Nanobody design against a MarR family regulator

The target was a DNA-binding transcriptional regulator of the MarR family from Actinomycetota.

Target sequence: MTSLERRDLLELIGPLYRGLRRAEERCAREAGLSMWQYAVLSVAARDDGLSQTEIADRLAYSRNRIVNDLDLLEARGLAERRAGADRRRYSIAVTPAGRDAVAGIRAAIWSAEDALLSHLPAAGRESLQELLHQALGRPSAPEPALAQASETPGRHPAARPDRTTEG

Starting nanobody, numbered sequentially along the chain: QVQLQESGGGLVQPGGSLRLSCIASGRTFDIILMGWFRQVPGKERTFVSGILLSNDRTYYVNSVKGRFTISRDRAKNTVYLQMNSLKPEDTAVYYCAAMDYEYYDLYWGQGTQVTVSS

Backbone model:
């Protein structure tokens, strides 16, 4: 099979990835959060009662740095630490304001992605999403995730807010 | 369980207007955001517009800004999409979507066809 040797795929994807990442950072910042604070809040919002260590591990993020992010989220009223029987351990609860922030940032990210790719016609943007799903081996059609939330399917939630990639 | 029922689709001339409605029923206190996605056959559903139910903050993709307006009637658990200055490119099945408060999963209605054609 002939390769795509005119350019490496990373030479094409890298700049696109960096643009998308910058757009996500801007959306979080406009809501008063860093990218990592948004990621921490998003994981905590999706899976109630996780410890800070569990959140850090899911994100492949520093267990030391996450402490500061949780401090800031708590100071902002977006998350709370709830003490357990272990005096040094606690679980993370996301407040209603924190859940609103996650939902709003997700909607803002969807709008920013459309704007970043605006030089493609709408059909082209839709085709790109399809091709990326195919390349990653993911289903392209959405389906009700709660109705399909069978126990332990072996899939891990993404650090990003979108968990509805089934179907 | 949340059930979503869309209405208001149809055939319209370029430059025309339609108003889509979506009524939510069932466990509506579990919804944090409602909105609209659209799908051209054989393609992914793509975001169009959304509204946060706590504070009515709205979101739009650039291709519809200034032409589409999302709003809601809190008493009726209904979200509207007013679509003005319609273009052939807006032709799609429009799905109402509700984002779950607990897990941020999306629930979908059955869809309503919008066709913009001469």
């Amino acid at each position: 099979m002939t390769s795509l040797e005119r350019r490496d795929l990373l030479e094409l994807i890298g700049p696109l990835y960096r643009g998308l990442r910058r757009a996500e950072e801007r959306c979080a910042r406009e809501a008063g959060l860093s990218m990592w604070q948004y990621a921490v809040l998003s994981v905590a919002a999706r899976d109630d009662g996780l410890s800070q260590t569990e959140i850090a591990d899911r994100l492949a993020y520093s267990r030391n740095r996450i402490v500061n992010d949780l401090d800031l989220l708590e100071a902002r009223g977006l998350a709370e630490r709830r003490a357990g029987a272990d005096r040094r351990r606690y679980s993370i609860a996301v407040t209603p304001a924190g859940r609103d922030a996650v939902a709003g940032i997700r909607a803002a990210i969807w709008s920013a992605e459309d704007a970043l790719l605006s030089h493609l016609p709408a059909a082209g943007r839709e085709s790109l999403q399809e091709l990326l799903h195919q390349a990653l081996g993911r289903p392209s059609a959405p389906e009700p995730a709660l109705a399909q939330a069978s126990e332990t399917p072996g899939r891990h939630p993404a650090a990003r807010p979108d968990r509805t990639t089934e179907g | 369980q949340v059930q979503l029922q869309e209405s208001g689709g149809g055939l319209v001339q370029p430059g025309g207007s339609l108003r889509l409605s979506c009524i939510a029923s069932g466990r509506t206190f579990d919804i944090i955001l409602m909105g609209w996605f659209r799908q051209v056959p054989g393609k992914e559903r793509t975001f169009v517009s959304g509204i946060l139910l706590s504070n009515d903050r709205t979101y739009y993709v650039n291709s519809v800004k200034g032409r589409f307006t999302i709003s809601r009637d809190r008493a009726k658990n209904t979200v509207y999409l007013q679509m003005n200055s319609l273009k052939p490119e807006d032709t799609a099945v429009y799905y109402c979507a509700a984002m779950d408060y607990e897990y941020y999963d999306l629930y979908w209605g059955q869809g309503t066809q919008v066709t913009v054609s001469s």

All structures and outcomes described here were computed, and none was measured experimentally.

The first candidate combined p.Tyr101Arg, p.Tyr103Thr and p.Tyr104Phe in the nanobody's CDR3 loop and was predicted to bind far more tightly than the starting design. Tyr104 had lain against the target's Ala45, Val102, Ala103 and Arg106, with hydrogen bonds to Arg99 and Arg106. In a shifted pose, Phe104 kept the three nonpolar neighbors and added Arg46, while losing the Arg99 and Arg106 contacts. A ring without a hydroxyl may have suited this largely hydrophobic patch, although no change was tested alone. The binder's Arg101 kept the backbone hydrogen bond to target Arg99, position 103 still only grazed Arg46, and binder Leu33 settled against Ala103. All three changes carried forward as the current lead.

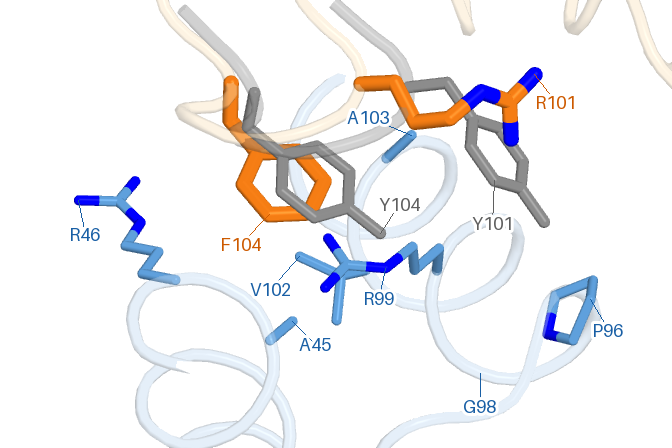
Changes p.Tyr104Phe and p.Tyr101Arg near target Ala45, Arg46, Arg99, Val102 and Ala103, with old side chains gray, new ones orange and target residues blue. Each close-up shows one of several predicted models, with close polar atoms joined by dashes; the description keeps to bonds found in a majority of the models.

With p.Arg101Tyr, p.Thr103Asp and p.Phe104Lys, the next candidate was expected to be a much weaker binder than the current lead. It had no reliable pose, so its contacts were unknown. Lysine put a positive charge where Phe104 had covered the target's Ala45, Val102 and Ala103, beside the like-charged Arg46, which was a plausible cause.

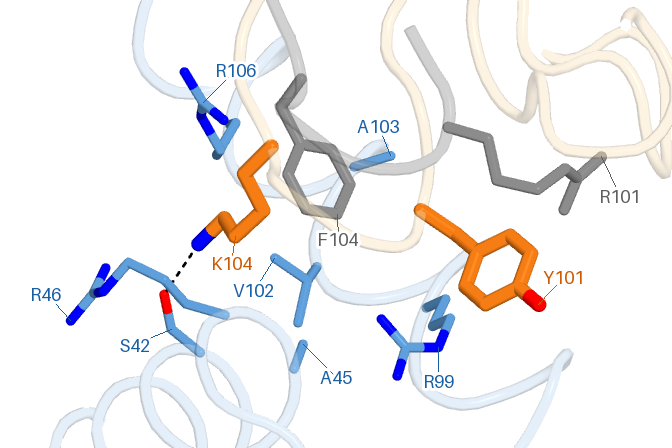
Changes p.Phe104Lys and p.Arg101Tyr with target Ala45, Arg46, Arg99, Val102, Ala103 and Arg106.

The changes p.Ile32Leu and p.Leu33Trp in CDR1, with p.Leu52Phe in CDR2, gave a candidate predicted to bind far more weakly. The original residues had rested on one target helix: Ile32 on Arg99 and Ala103, Leu33 on Ala103, and Leu52 on Asp100. Two larger rings may have crowded that close fit, but the complex was too uncertain to show it.

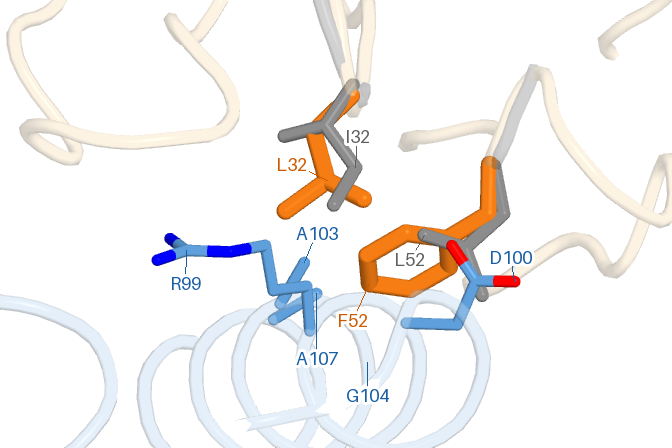
Changes p.Leu52Phe and p.Ile32Leu laid onto the earlier pose, near target Arg99, Asp100 and Ala103.

Pairing p.Ile32Leu and p.Leu33Trp with p.Glu102Lys also produced what was expected to be a much weaker binder, with no dependable placement on the target. In the current lead, CDR3 Glu102 formed a salt bridge with target Arg99. Lysine could have turned that attraction into repulsion, although the CDR1 pair shared with the previous candidate might have been enough.

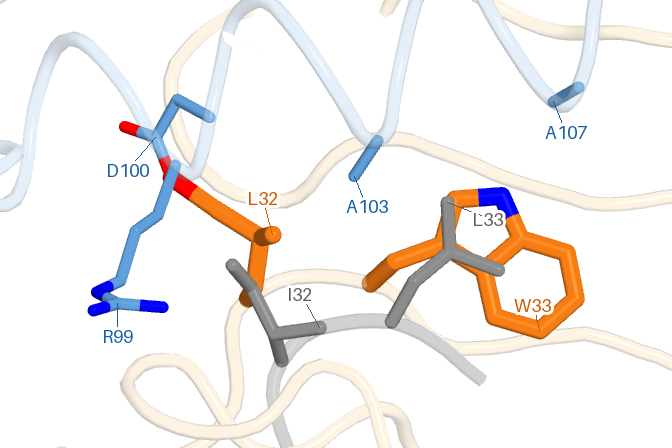
Changes p.Ile32Leu and p.Leu33Trp with target Arg99, Asp100, Ala103 and Ala107.

A candidate carrying p.Leu33Val, p.Ser54Asp and p.Phe104Leu was predicted to bind much more weakly. CDR2 Ser54 had hydrogen-bonded to target Asp100, and an aspartate there would have set two negative charges together. The other changes shortened side chains that had both touched target Ala103. Without a trustworthy structure, these explanations remained inferences.

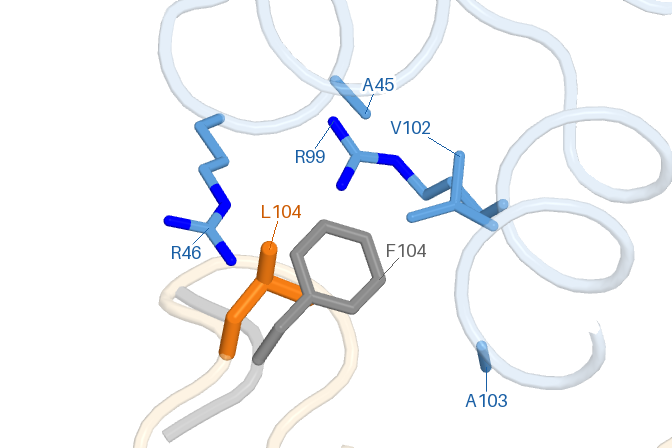
Change p.Phe104Leu laid onto the earlier pose, among target Ala45, Arg46, Arg99, Val102 and Ala103.

Far weaker binding was predicted for p.Phe29Asp, p.Ile32Val and p.Thr103Tyr, and no clear pose emerged. Valine offered less surface than Ile32 had presented to the target's Arg99 and Ala103. The binder's Phe29 had no stable target contact and Thr103 only brushed Arg46, so the contacts explained little of so large a drop. Phe29 might have helped to hold CDR1 in shape.

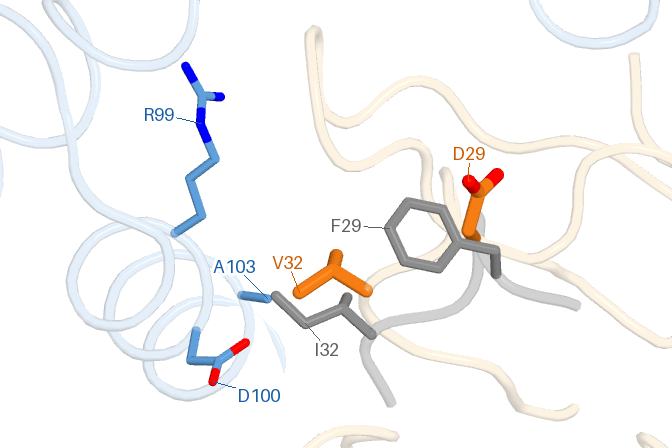
Changes p.Ile32Val and p.Phe29Asp with target Arg99, Asp100 and Ala103.

The combination of p.Leu33Glu, p.Tyr59Lys and p.Glu102Ala was expected to make a far weaker binder. CDR2 Tyr59 had lain across the target's Gly104, Ala107 and Ala108, small residues that left room for a flat ring. The candidate, which could not be placed reliably, put charges at that position and beside Ala103, and removed the acid that had paired with Arg99. Any of these could have contributed.

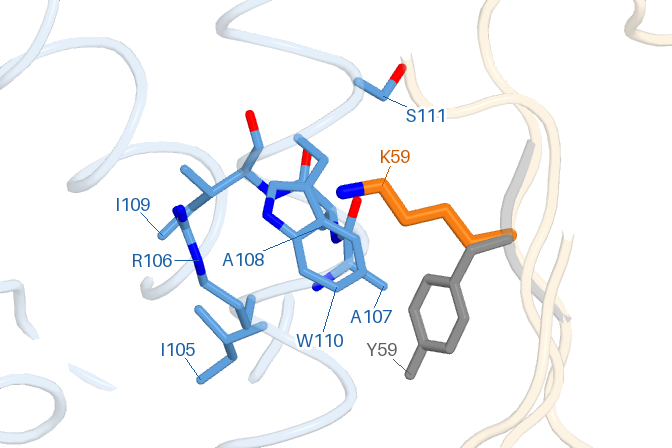
Change p.Tyr59Lys laid onto the earlier pose, beside target residues Ile105 to Ser111.

Introducing p.Ser54Ala, p.Arg101Tyr and p.Glu102Gln left the nanobody predicted to bind much more weakly, in a shifted pose. Ala54 had no hydroxyl for the hydrogen bond to target Asp100 and made only slight contact. Neutral Gln102 replaced the salt bridge to target Arg99 with a backbone hydrogen bond. Tyr101 kept its backbone bond and leaned on Arg99, and binder Ile32 reached Asp100, but framework Glu44 lost contacts with target Arg125 and Glu126. The added packing apparently did not offset those losses.

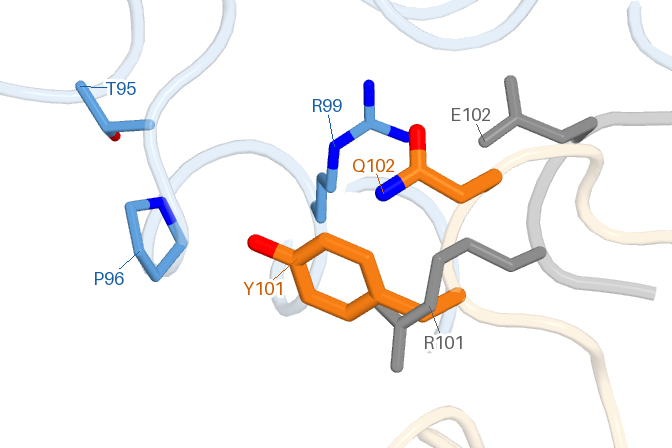
Changes p.Arg101Tyr and p.Glu102Gln with target Thr95, Pro96 and Arg99.

Next came p.Ile32Val, p.Leu33Arg and p.Phe104His, together expected to yield a much weaker binder. All three original side chains had converged on target Ala103. A smaller residue, a charged one and a polar ring probably matched that methyl group less well, though no credible complex was available to confirm this.

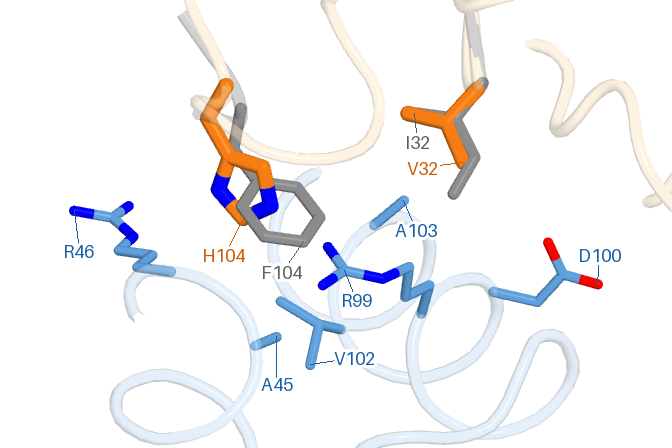
Changes p.Phe104His and p.Ile32Val laid onto the earlier pose, near target Ala45, Arg99, Val102 and Ala103.

The candidate with p.Tyr59Met, p.Thr103Leu and p.Phe104Leu was predicted to bind far more weakly, and its position on the target was unresolved. Its new side chains were all hydrophobic, but it lacked the rings that had covered the target's Gly104, Ala107 and Ala108 on one side and Ala45 and Val102 on the other. This suggested that shape mattered as well as hydrophobicity.

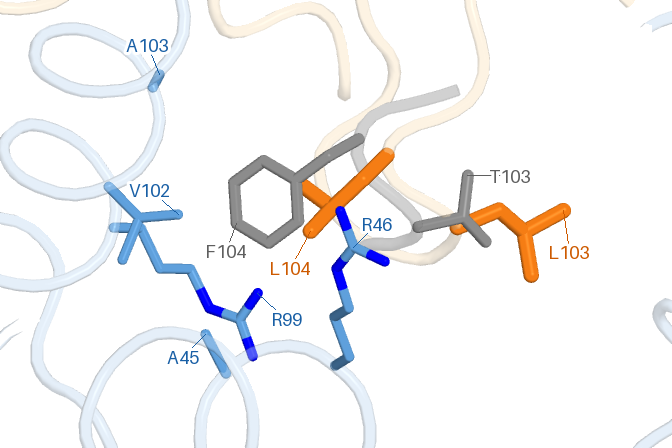
Changes p.Phe104Leu and p.Thr103Leu laid onto the earlier pose, near target Ala45, Arg46, Val102 and Ala103.

Three aromatic changes in CDR3, p.Arg101Tyr, p.Thr103Tyr and p.Leu106Phe, were expected to give a far weaker binder. Locally, little differed: Tyr101 kept the backbone bond and added packing on target Arg99, Tyr103 skimmed Arg46, and Phe106 met Trp110 as leucine had. The pose moved, however. The binder's Leu33 came off Ala103 and its Glu44 lost a salt bridge to Arg125, while its Lys43 gained Glu126 and Ser127 and its Asn62 gained Ala115. These exchanges did not clearly account for the outcome.

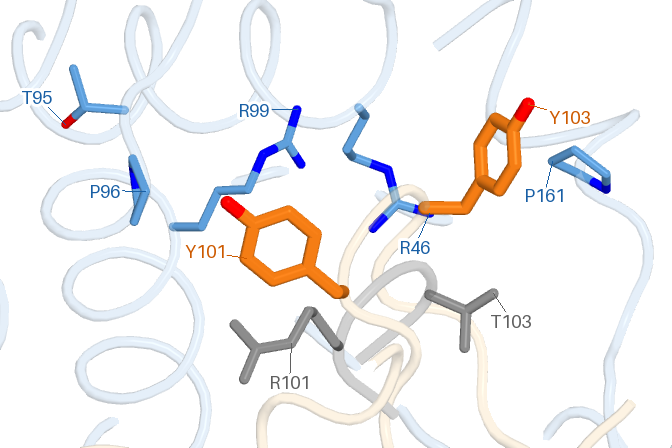
Changes p.Arg101Tyr and p.Thr103Tyr with target Arg46, Thr95, Pro96 and Arg99.

For p.Ser54Asn, p.Arg101Met and p.Phe104Ser, the prediction was much weaker binding, without a settled pose. Serine was too small to cover the target patch around Ala45 and Val102 as Phe104 had, which seemed the likeliest problem. Asparagine also altered the reach of the hydrogen-bond donor facing target Asp100.

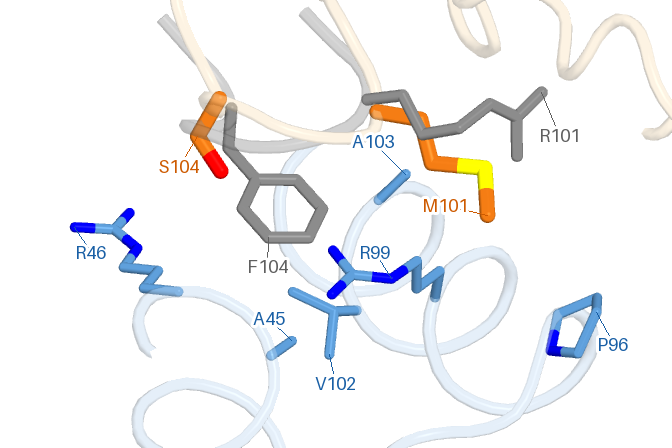
Changes p.Phe104Ser and p.Arg101Met laid onto the earlier pose, near target Ala45, Arg46, Arg99 and Val102.

A candidate bearing p.Leu52Phe, p.Tyr59Ser and p.Thr103Ser was expected to be a much weaker binder, and its pose was uncertain. It added bulk where Leu52 had met target Asp100 and removed the ring over Gly104, Ala107 and Ala108. Either CDR2 change seemed a likelier cause than trimming the peripheral Thr103.

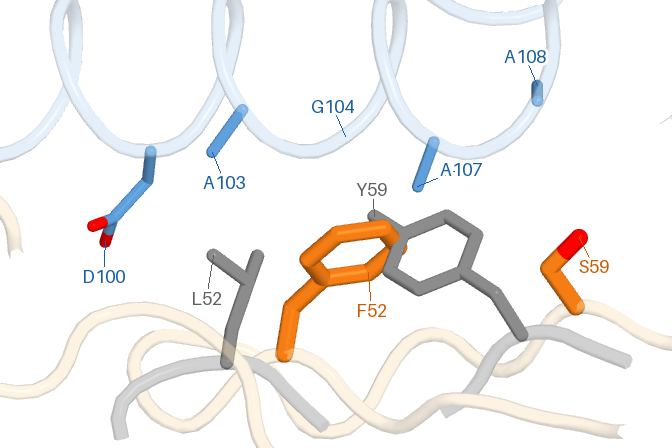
Changes p.Leu52Phe and p.Tyr59Ser with target Asp100, Ala103, Gly104, Ala107 and Ala108.

With p.Leu52Ile, p.Arg101Val and p.Glu102Met, the nanobody was predicted to bind far more weakly and found no convincing placement. Methionine could not keep the salt bridge to target Arg99. Isoleucine and valine both branch close to the backbone, which might have disturbed the packing on Asp100 and the main-chain bond to Arg99, respectively.

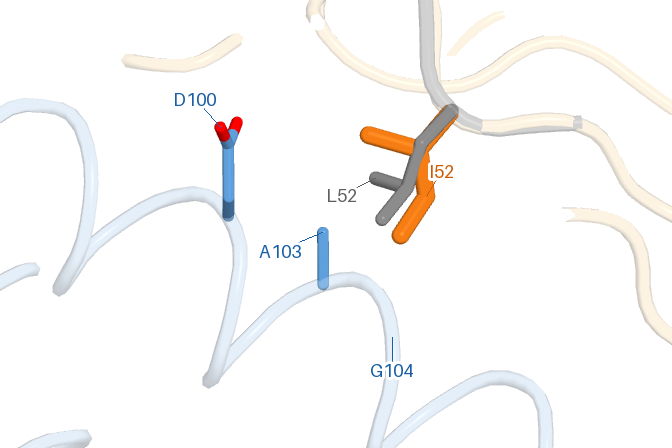
Change p.Leu52Ile laid onto the earlier pose, beside target Asp100, Ala103 and Gly104.

The changes p.Thr28Ile, p.Glu102Tyr and p.Asp105Glu made a candidate predicted to bind more tightly than the current lead. CDR3 Asp105 had lacked a steady partner, whereas Glu105 formed a salt bridge with Arg155 in a target loop, perhaps owing to its extra reach. Tyr102 gave up the bridge to Arg99 and only brushed Ala45, Arg46 and Arg99, so that bridge was dispensable in this combination. Position 28 in CDR1 had no lasting contact before or after. As the pose shifted, framework Lys43 and Thr46 met target Glu126 and Lys43 hydrogen-bonded to Ser127, while Leu33 loosened from Ala103 and Glu44 left Arg125. No single change could be credited, and all three passed into the new current lead.

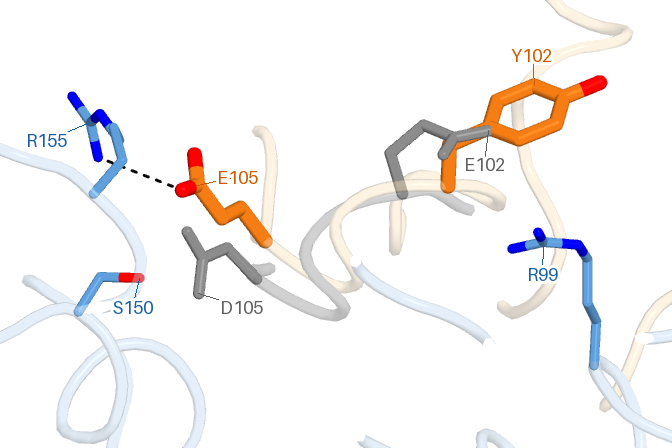
Changes p.Glu102Tyr and p.Asp105Glu with target Arg99, Ser150 and Arg155.

Against that lead, p.Leu33Phe, p.Tyr102Pro and p.Leu106Val were expected to give a far weaker binder, and the complex could not be modelled with confidence. Proline might have constrained CDR3 right beside the backbone bond from Arg101 to target Arg99. Valine shortened the side chain resting on target Trp110, and phenylalanine added bulk where Leu33 had lightly touched Ala103 and Ala107.

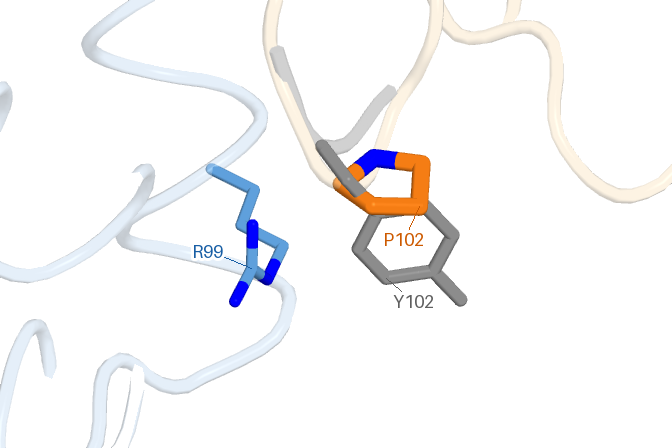
Change p.Tyr102Pro beside target Arg99.

The candidate with p.Leu33Ile, p.Ser54Tyr and p.Tyr102Leu was predicted to bind much more weakly, again without a reliable pose. The binder's Leu33 and Tyr102 had made only glancing contacts, so suspicion fell on the large ring replacing Ser54, where a short side chain had hydrogen-bonded to target Asp100.

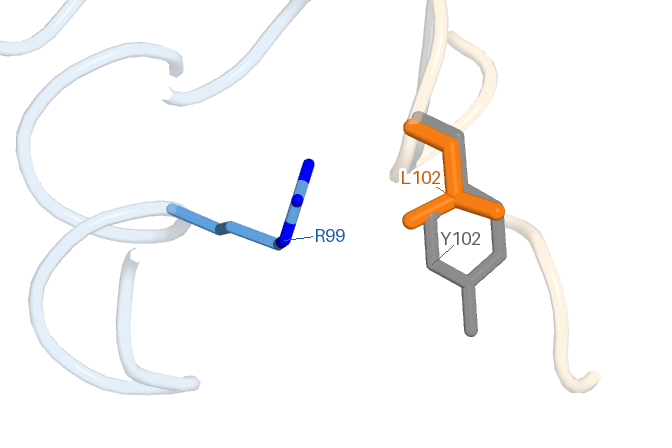
Change p.Tyr102Leu laid onto the earlier pose, beside target Arg99.

The best design overall carried p.Thr28Ile, p.Tyr101Arg, p.Glu102Tyr, p.Tyr103Thr, p.Tyr104Phe and p.Asp105Glu. It was expected to be a far stronger binder than the starting nanobody, with moderate confidence in its modelled interface.

Final sequence: QVQLQESGGGLVQPGGSLRLSCIASGRIFDIILMGWFRQVPGKERTFVSGILLSNDRTYYVNSVKGRFTISRDRAKNTVYLQMNSLKPEDTAVYYCAAMDRYTFELYWGQGTQVTVSS

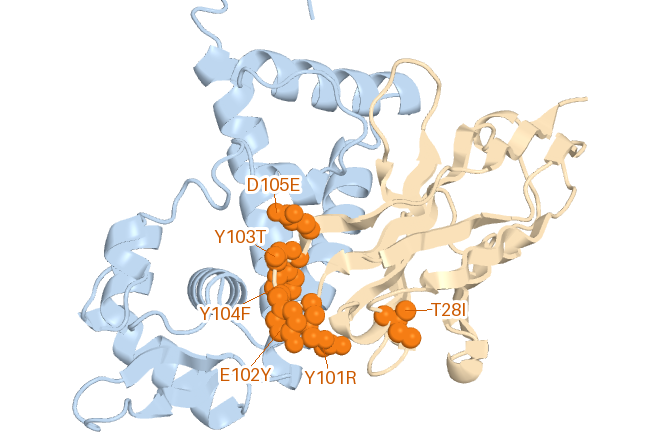
The final complex, with the target pale blue, the binder pale orange and side chains differing from the start as orange spheres.

Taken together, the predictions favored close nonpolar packing along the target helix from Arg99 to Asp114. Aromatic rings suited binder positions 104 and 59: Phe104 lay against Ala45, Arg46, Arg99, Val102, Ala103 and Arg106, and Tyr59 covered Gly104, Ala107 and Ala108. Medium-sized aliphatic residues suited the rest of this face, with Ile32 and Met99 on Ala103, Leu52 on Asp100 and Leu33 nearby. The binder's Phe37, Phe47, Met99 and Leu106 gathered around target Trp110.

The favored polar contacts were a small hydroxyl at binder position 54 for target Asp100, glutamate at 105 for Arg155, Lys43 for Ser127, and backbone hydrogen bonds from Tyr60, Arg101 and Phe104 to Ser111, Arg99 and Arg106, respectively. The predictions argued against charged or nonaromatic replacements at 59 and 104, reshaping the side chains at 32, 33, 52, 54 or 106, and returning tyrosine to 101. Because every candidate carried three changes, these preferences rested on combinations and were not established for any position alone.